# Minibinder design against a tetratricopeptide repeat-containing protein

The binder covers a mostly helical surface of its target, a tetratricopeptide repeat-containing protein. The site includes the N-terminal helix, part of a helix near the C-terminus, and a loop that exposes a phenylalanine. All structures and binding outcomes here are computed, and none comes from an experiment.

Target sequence, possibly one domain of the protein: MTVQLIAQKAKALARMGRRDEMLDTLERGRVVLDGMPYPDNIENHFMVDPSKYDFYAMDCYRQIGENRLARELSDEVIRASTDFHGNERWPMRIAEAQVTLGIVAAREGNLDEAVGYGRRALSGDRKSLPSLAMHSRDLSQVLTERYADEPETEAYLEQLQSIQSQ

Starting binder, 69 residues: SSEKEELQQEYKDLVKLIIDEIKKSNDSNLIEDLAQILKGVIKDFIQRFPDDPQAIVDFFKHIIKVINQ

The binder meets the target with the first two of its three helices. Its Leu14, Ile18, Leu34 and Ile37 lie along the target's N-terminal helix, its Asp33 forms salt bridges with target Arg15 and Arg137, and its Gln47 and Arg48 reach target Phe46. Each round makes several replacements in the binder and is compared with the reference, the best design up to that point.

Round 1. L17V/N29Y/Q47M leaves predicted binding about the same. On the first helix, Val17 still meets target Met16. On the second, Tyr29 gives up the contact with target Arg137, while Met47 keeps target Phe46 and adds His45. Binder Gln36 also reaches target Met134. These positions appear tolerant, but the replacements are not kept.

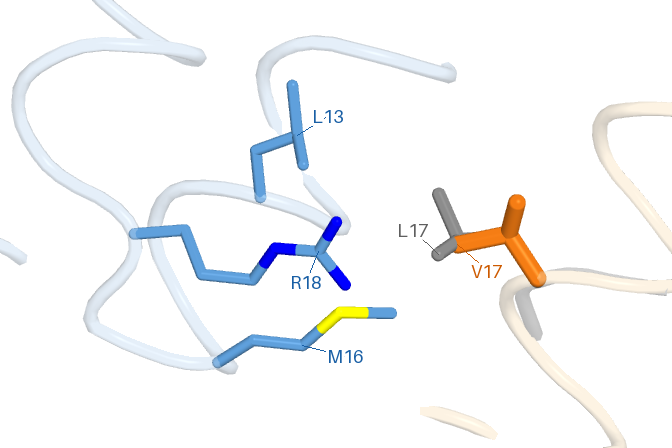
L17V near target Leu13, Met16 and Arg18, with the old side chain gray, the new one orange and target residues blue. Throughout, dashed lines are the polar contacts of just the one model drawn; the text counts only contacts that most of the models share.

Round 2. L7F/L14F/V41I comes out behind in the prediction. Phe7 shifts from target Thr2 to Met1, and Phe14 adds target Ala12 to the leucine's partners, Leu5, Gln8 and Lys9. However, Ile41 loses target Gln8 and binder Arg48 loses target Phe46. The extra bulk may hold the second helix away, though no single replacement can be blamed.

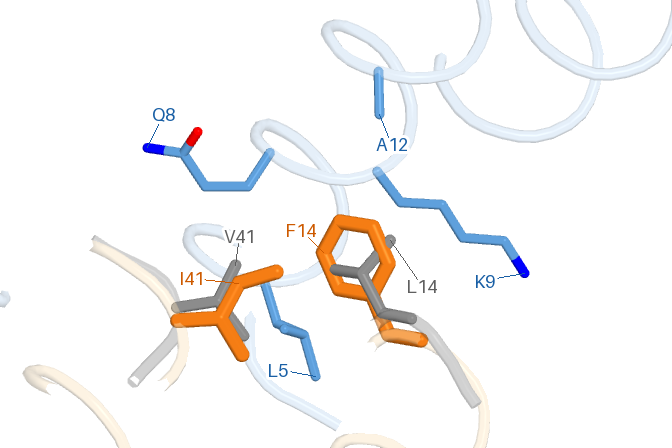
L14F and V41I beside target Leu5, Gln8, Lys9 and Ala12.

Round 3. With E10D/I46V/H62F, computed binding holds steady. Asp10 stays against target Met1 and hydrogen-bonds to its backbone, with no evident net benefit. Binder positions 46 and 62 have no lasting contact with the target before or after, which probably explains their tolerance.

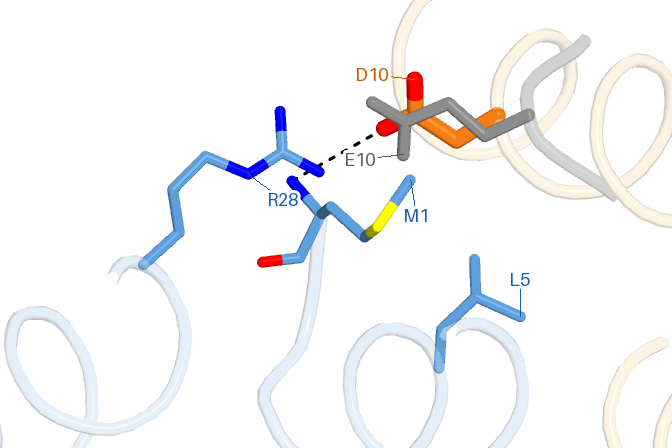
E10D with target Met1, Leu5 and Arg28.

Round 4. L7W/D33Y/I37W is predicted to bind far worse. The model cannot place this binder reliably, so the explanation rests on the old contacts. Tyr33 lacks the charge that paired with target Arg15 and Arg137, and Trp37 puts a large ring where isoleucine fitted against target Lys11 and Ala12. Either could be costly, and Trp7 may contribute.

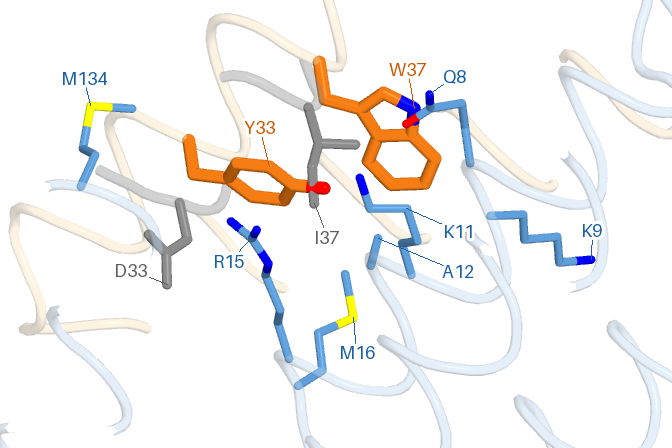
I37W and D33Y near target Lys11, Ala12, Arg15 and Met134.

Round 5. The predicted effect of E10K/D44E is neutral. Lys10 still touches target Met1, although its positive charge is now near target Arg28. Glu44 rests against target Gln4, which the aspartate only grazed, and binder Leu14 loses target Leu5. Position 10 does not seem to need an acid.

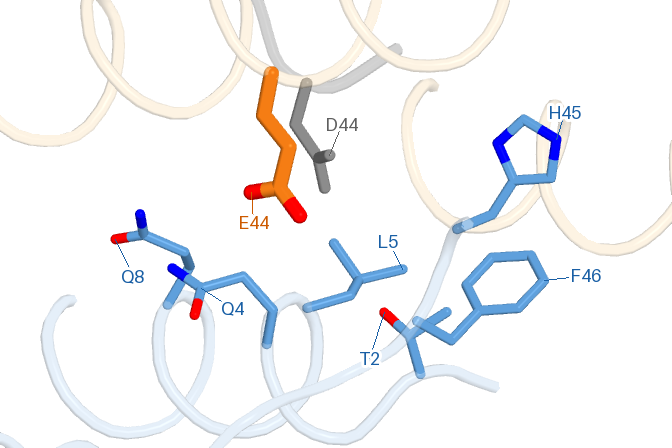
D44E among target Gln4, Gln8, His45 and Phe46.

Round 6. Computed binding goes down sharply with L14Y/I18V/D44Y. Tyr14 adds target Ala12 and a hydrogen bond to the backbone of target Gln8, and Tyr44 hydrogen-bonds to target Gln4. Val18, meanwhile, has only a faint hold on target Ala12. New hydrogen bonds do not guarantee a better design, and here the large rings may disturb the fit between helices.

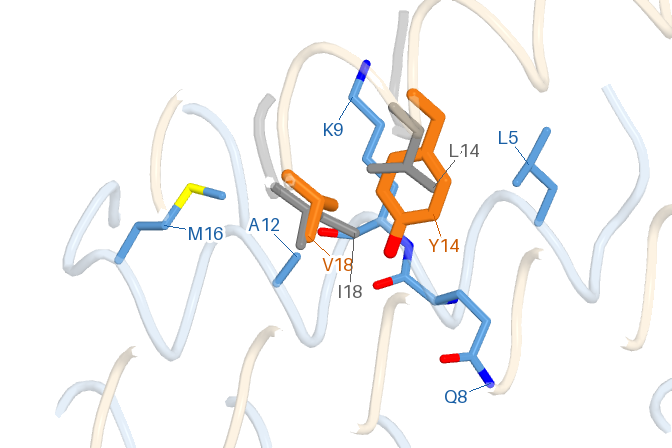
L14Y and I18V along target Leu5, Gln8, Ala12 and Met16.

Round 7. L14Y/L17I/I18T also falls far behind in the prediction. Tyr14 makes the same contacts as before, but Ile17 and Thr18 only brush target Met16, and binder Arg48 loses target Phe46. Tyrosine at 14 is common to rounds 6 and 7 and is a likely culprit, although both also shrink binder Ile18.

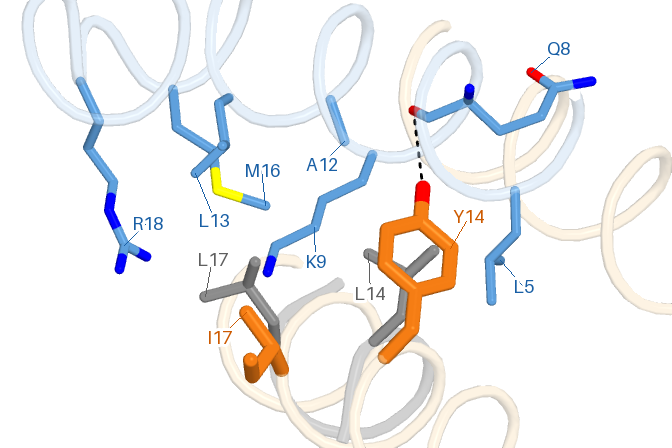
L14Y and L17I with target Leu5, Gln8, Lys9 and Met16.

Round 8. L14R/E32K is much less likely to bind, by the model, and no dependable arrangement of the complex emerges. Arg14 brings a charge to a nonpolar contact beside target Lys9, while Lys32 reverses a charge near target Arg137. Repulsion from this arginine- and lysine-rich surface is a plausible cause.

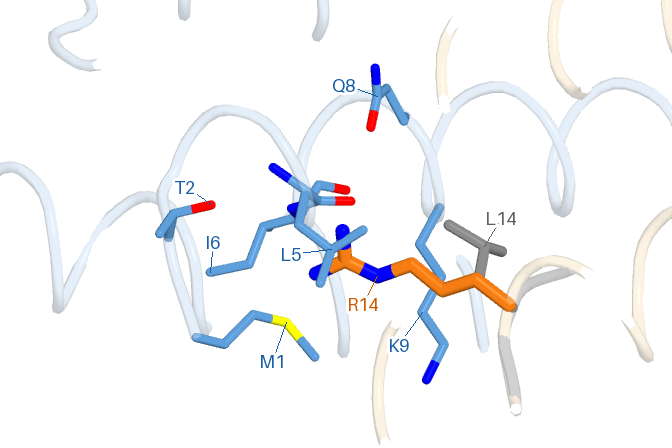
L14R, with the variant laid onto the earlier design's pose, near target Leu5, Gln8 and Lys9.

Round 9. I18A/R48N makes no appreciable difference to the prediction. Ala18 loses target Ala12, and Asn48 lets go of target Thr2 and Phe46. Binder Gln36 and Asp44 gain target Met134 and Gln4, respectively, perhaps compensating. Since alanine is tolerated at 18, lost bulk there is unlikely to explain rounds 6 and 7 by itself.

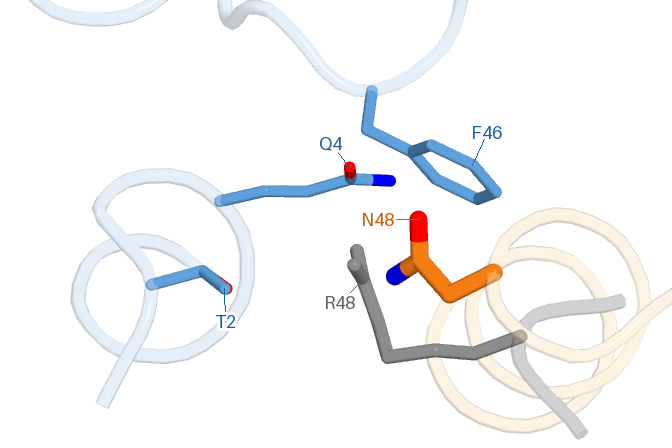
R48N beside target Thr2, Gln4 and Phe46.

Round 10. E10D/E21D/D44S comes out level with the reference in the prediction. Asp10 again hydrogen-bonds to the backbone of target Met1, Asp21 keeps target Met16, and Ser44 remains only loosely associated with target Gln4 and Gln8. The shorter side chains leave the interface much as it was.

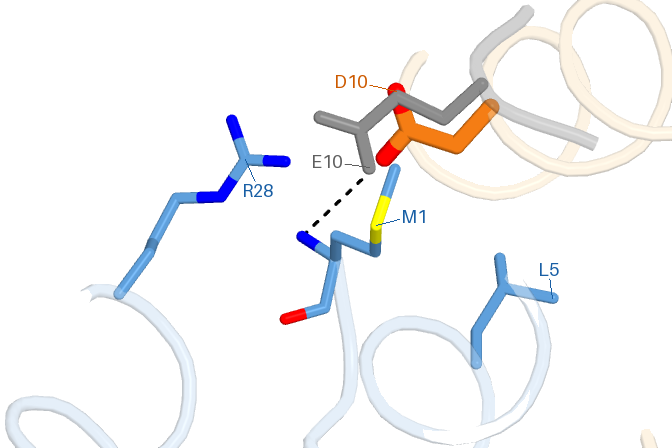
E10D near target Met1, Leu5 and Arg28.

Round 11. Under L7I/K43P, predicted binding is essentially unchanged. Ile7 leaves target Thr2 and skims Leu5, which binder Leu14 loses. Position 43 stays clear of the target. Proline usually destabilizes a helix, so this result is weak grounds for putting one there.

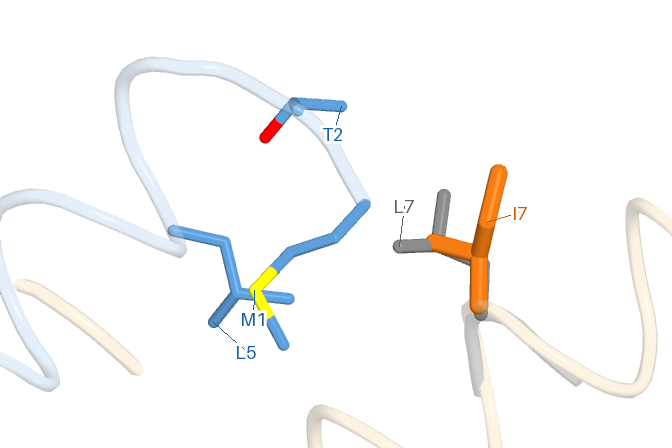
L7I with target Met1, Thr2 and Leu5.

Round 12. L7I/Y11Q/Q47D is predicted to bind about as well as the reference, which is still the starting design. Ile7 keeps target Thr2 this time, and Gln11 takes over the tyrosine's contact with target Leu5. Asp47 loses target Phe46, and binder Leu14 again loses target Leu5. Neither the ring at 11 nor the glutamine at 47 looks essential.

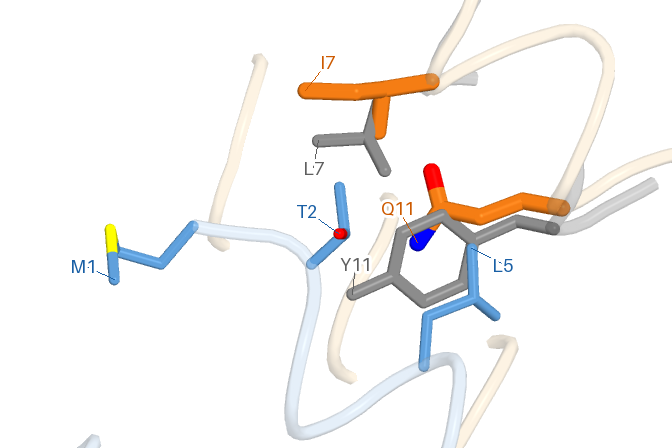
L7I and Y11Q beside target Met1, Thr2 and Leu5.

Round 13. The predicted effect of I18F/R48L is negative. Phe18 still meets target Ala12, while Leu48 keeps target Phe46 but loses Thr2. Binder Asp44 gains target Phe46, yet centrally binder Leu14 loses target Gln8 and binder Ile37 loses target Ala12. As Arg48 was dispensable in round 9, crowding by Phe18 seems the likelier cause.

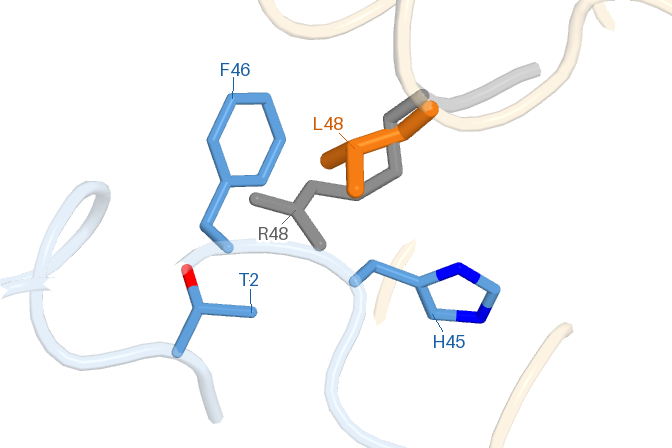
R48L near target Thr2, His45 and Phe46.

Round 14. L17E/I37R sends computed binding steeply down, and the binder's position becomes uncertain. Both replacements put charges on nonpolar contacts: position 17 faced target Met16, and position 37 faced target Lys11 and Ala12. Together with round 4, this suggests that 37 needs a compact hydrophobic side chain, though neither round tests it alone.

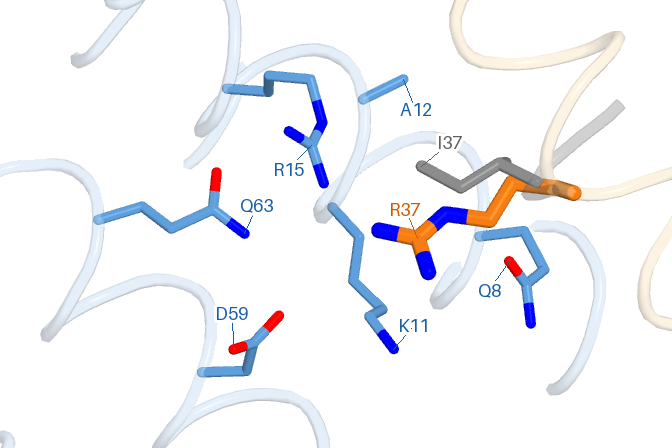
I37R among target Gln8, Lys11, Ala12 and Arg15.

Round 15. L34W/D44N is far less likely to bind, by the model. Trp34 adds target Arg15 to Ala12 and Met16, and new hydrogen bonds join binder Asn44 to target Gln4 and binder Asn29 to target Arg137. But binder Leu14, Ile18 and Leu30 lose target Leu5, Ala12 and Arg15, respectively. The tryptophan probably acts as a wedge, displacing its neighbours.

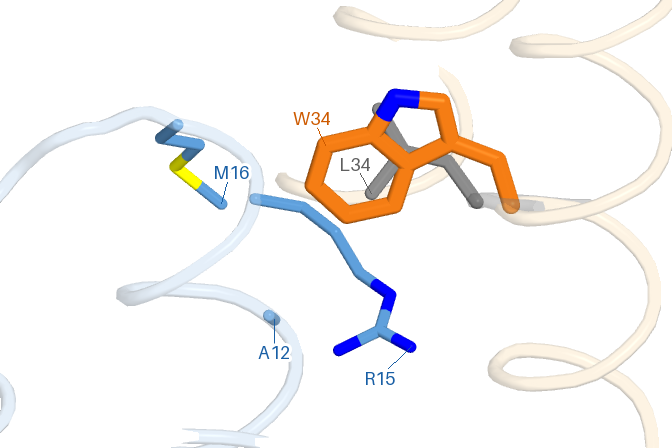
L34W against target Ala12, Arg15 and Met16.

Round 16. K43Q/Q47Y comes out ahead in the prediction and becomes the reference. On the second helix, Gln43 reaches target Phe46, which the lysine did not, and Tyr47 lies against that ring while hydrogen-bonding to target Asn44. Binder Asp44 also meets target Phe46, although binder Arg48 loses it and binder Leu34 loses target Met16. This loop seems to have room for an aromatic partner with a polar tip, but the credit belongs to the pair.

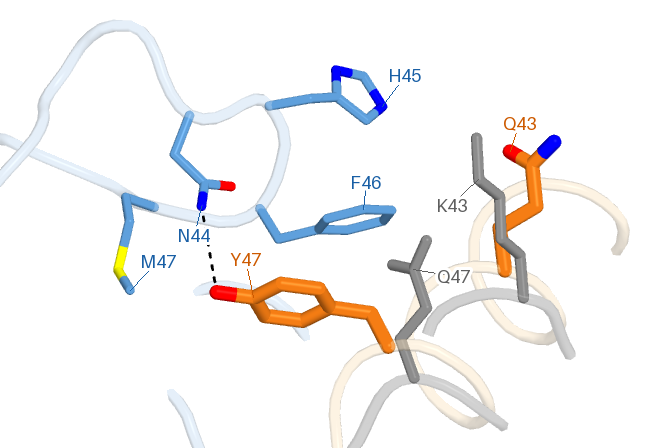
Q47Y and K43Q beside target Asn44, His45 and Phe46.

Round 17. Against the new reference, E10W/N29Q/Q36K is predicted to bind worse and is dropped. Trp10 touches target Met1 but lacks the backbone hydrogen bond that Glu10 makes in this reference. Gln29 hydrogen-bonds to target Arg137, while binder Glu32 loses its salt bridge to that arginine and Lys36 slips away from target Met134. Adding positive charge near this basic patch may be part of the cost.

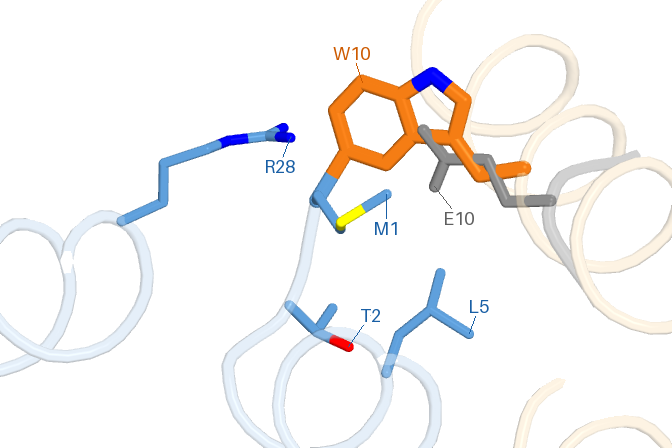
E10W with target Met1, Thr2, Leu5 and Arg28.

Round 18. Computed binding goes up with Q36M/G40E/D44T, which becomes the reference and retains K43Q/Q47Y. Met36 offers target Met134 a more hydrophobic partner. Where glycine had no side chain, Glu40 forms a salt bridge with target Lys11, and a backbone hydrogen bond links it to target Gln8. Thr44 gives up target Gln4, hydrogen-bonds to Gln8 and keeps Phe46. All three suit their surroundings, but their shares cannot be separated.

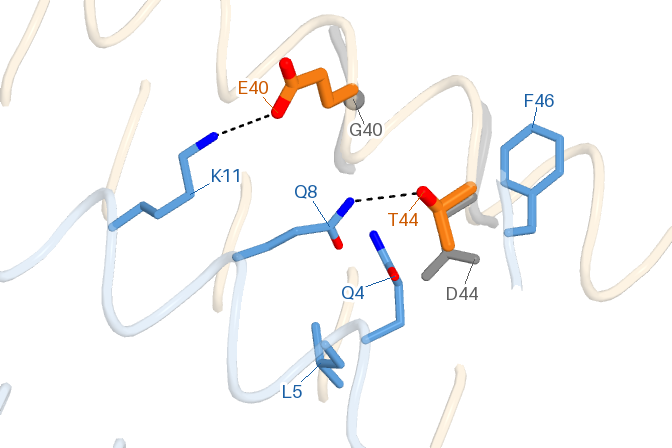
D44T and G40E among target Gln4, Gln8, Lys11 and Phe46.

Round 19. E10Y/E32W/D33F has a strongly negative predicted effect and is not kept. Tyr10 still meets target Met1, Trp32 meets target Met134, and Phe33 meets target Arg15 and Met134. However, the salt bridges from binder Glu32 to target Arg137, and from binder Asp33 to target Arg15 and Arg137, are gone. Those charge pairs appear to be worth more than aromatic contact, even though the acid at 33 sits near target Asp138.

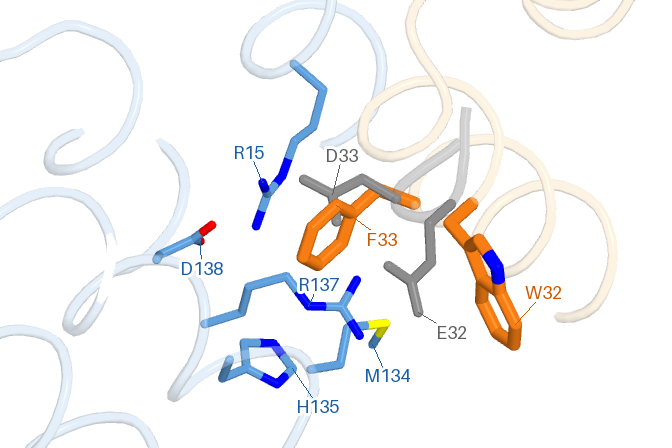
D33F and E32W near target Arg15, Met134, Arg137 and Asp138.

The best design overall is that of round 18, which carries Q36M/G40E/K43Q/D44T/Q47Y. It is predicted to bind better than the starting design, and its interface is modelled with confidence.

Final binder: SSEKEELQQEYKDLVKLIIDEIKKSNDSNLIEDLAMILKEVIQTFIYRFPDDPQAIVDFFKHIIKVINQ

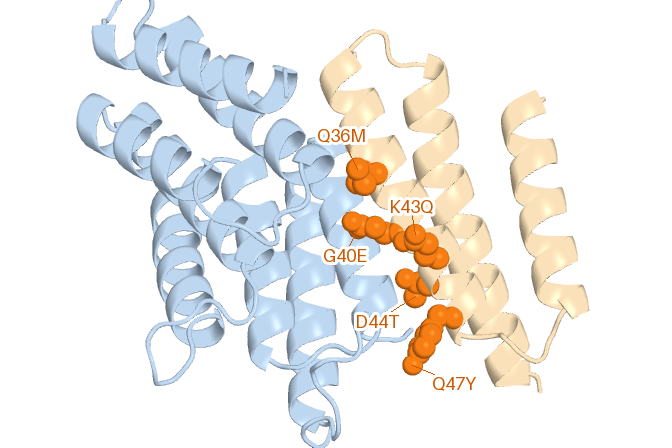
The final complex, with the target pale blue, the binder pale orange and side chains that differ from the start as orange spheres.

The predictions favor a binder with medium-sized aliphatic side chains along the target's N-terminal helix: Leu14 against target Leu5, Gln8 and Lys9, and Leu34 and Ile37 around target Ala12. They favor acids at binder positions 32, 33 and 40, facing target Arg137, Arg15 and Lys11. Both improvements extend the contacts of the binder's second helix, where Met36 meets target Met134, Thr44 bonds to target Gln8, and Gln43 and Tyr47 engage the target's Phe46 loop.

Binder positions 7, 10, 11, 17, 21 and 48 appear to accept modest changes. The predictions argue against aromatic rings at 14, 18, 34 and 37, positive charges at 14, 32, 36 and 37, and loss of the acid at 33. Because replacements always came in groups, each of these preferences is an inference.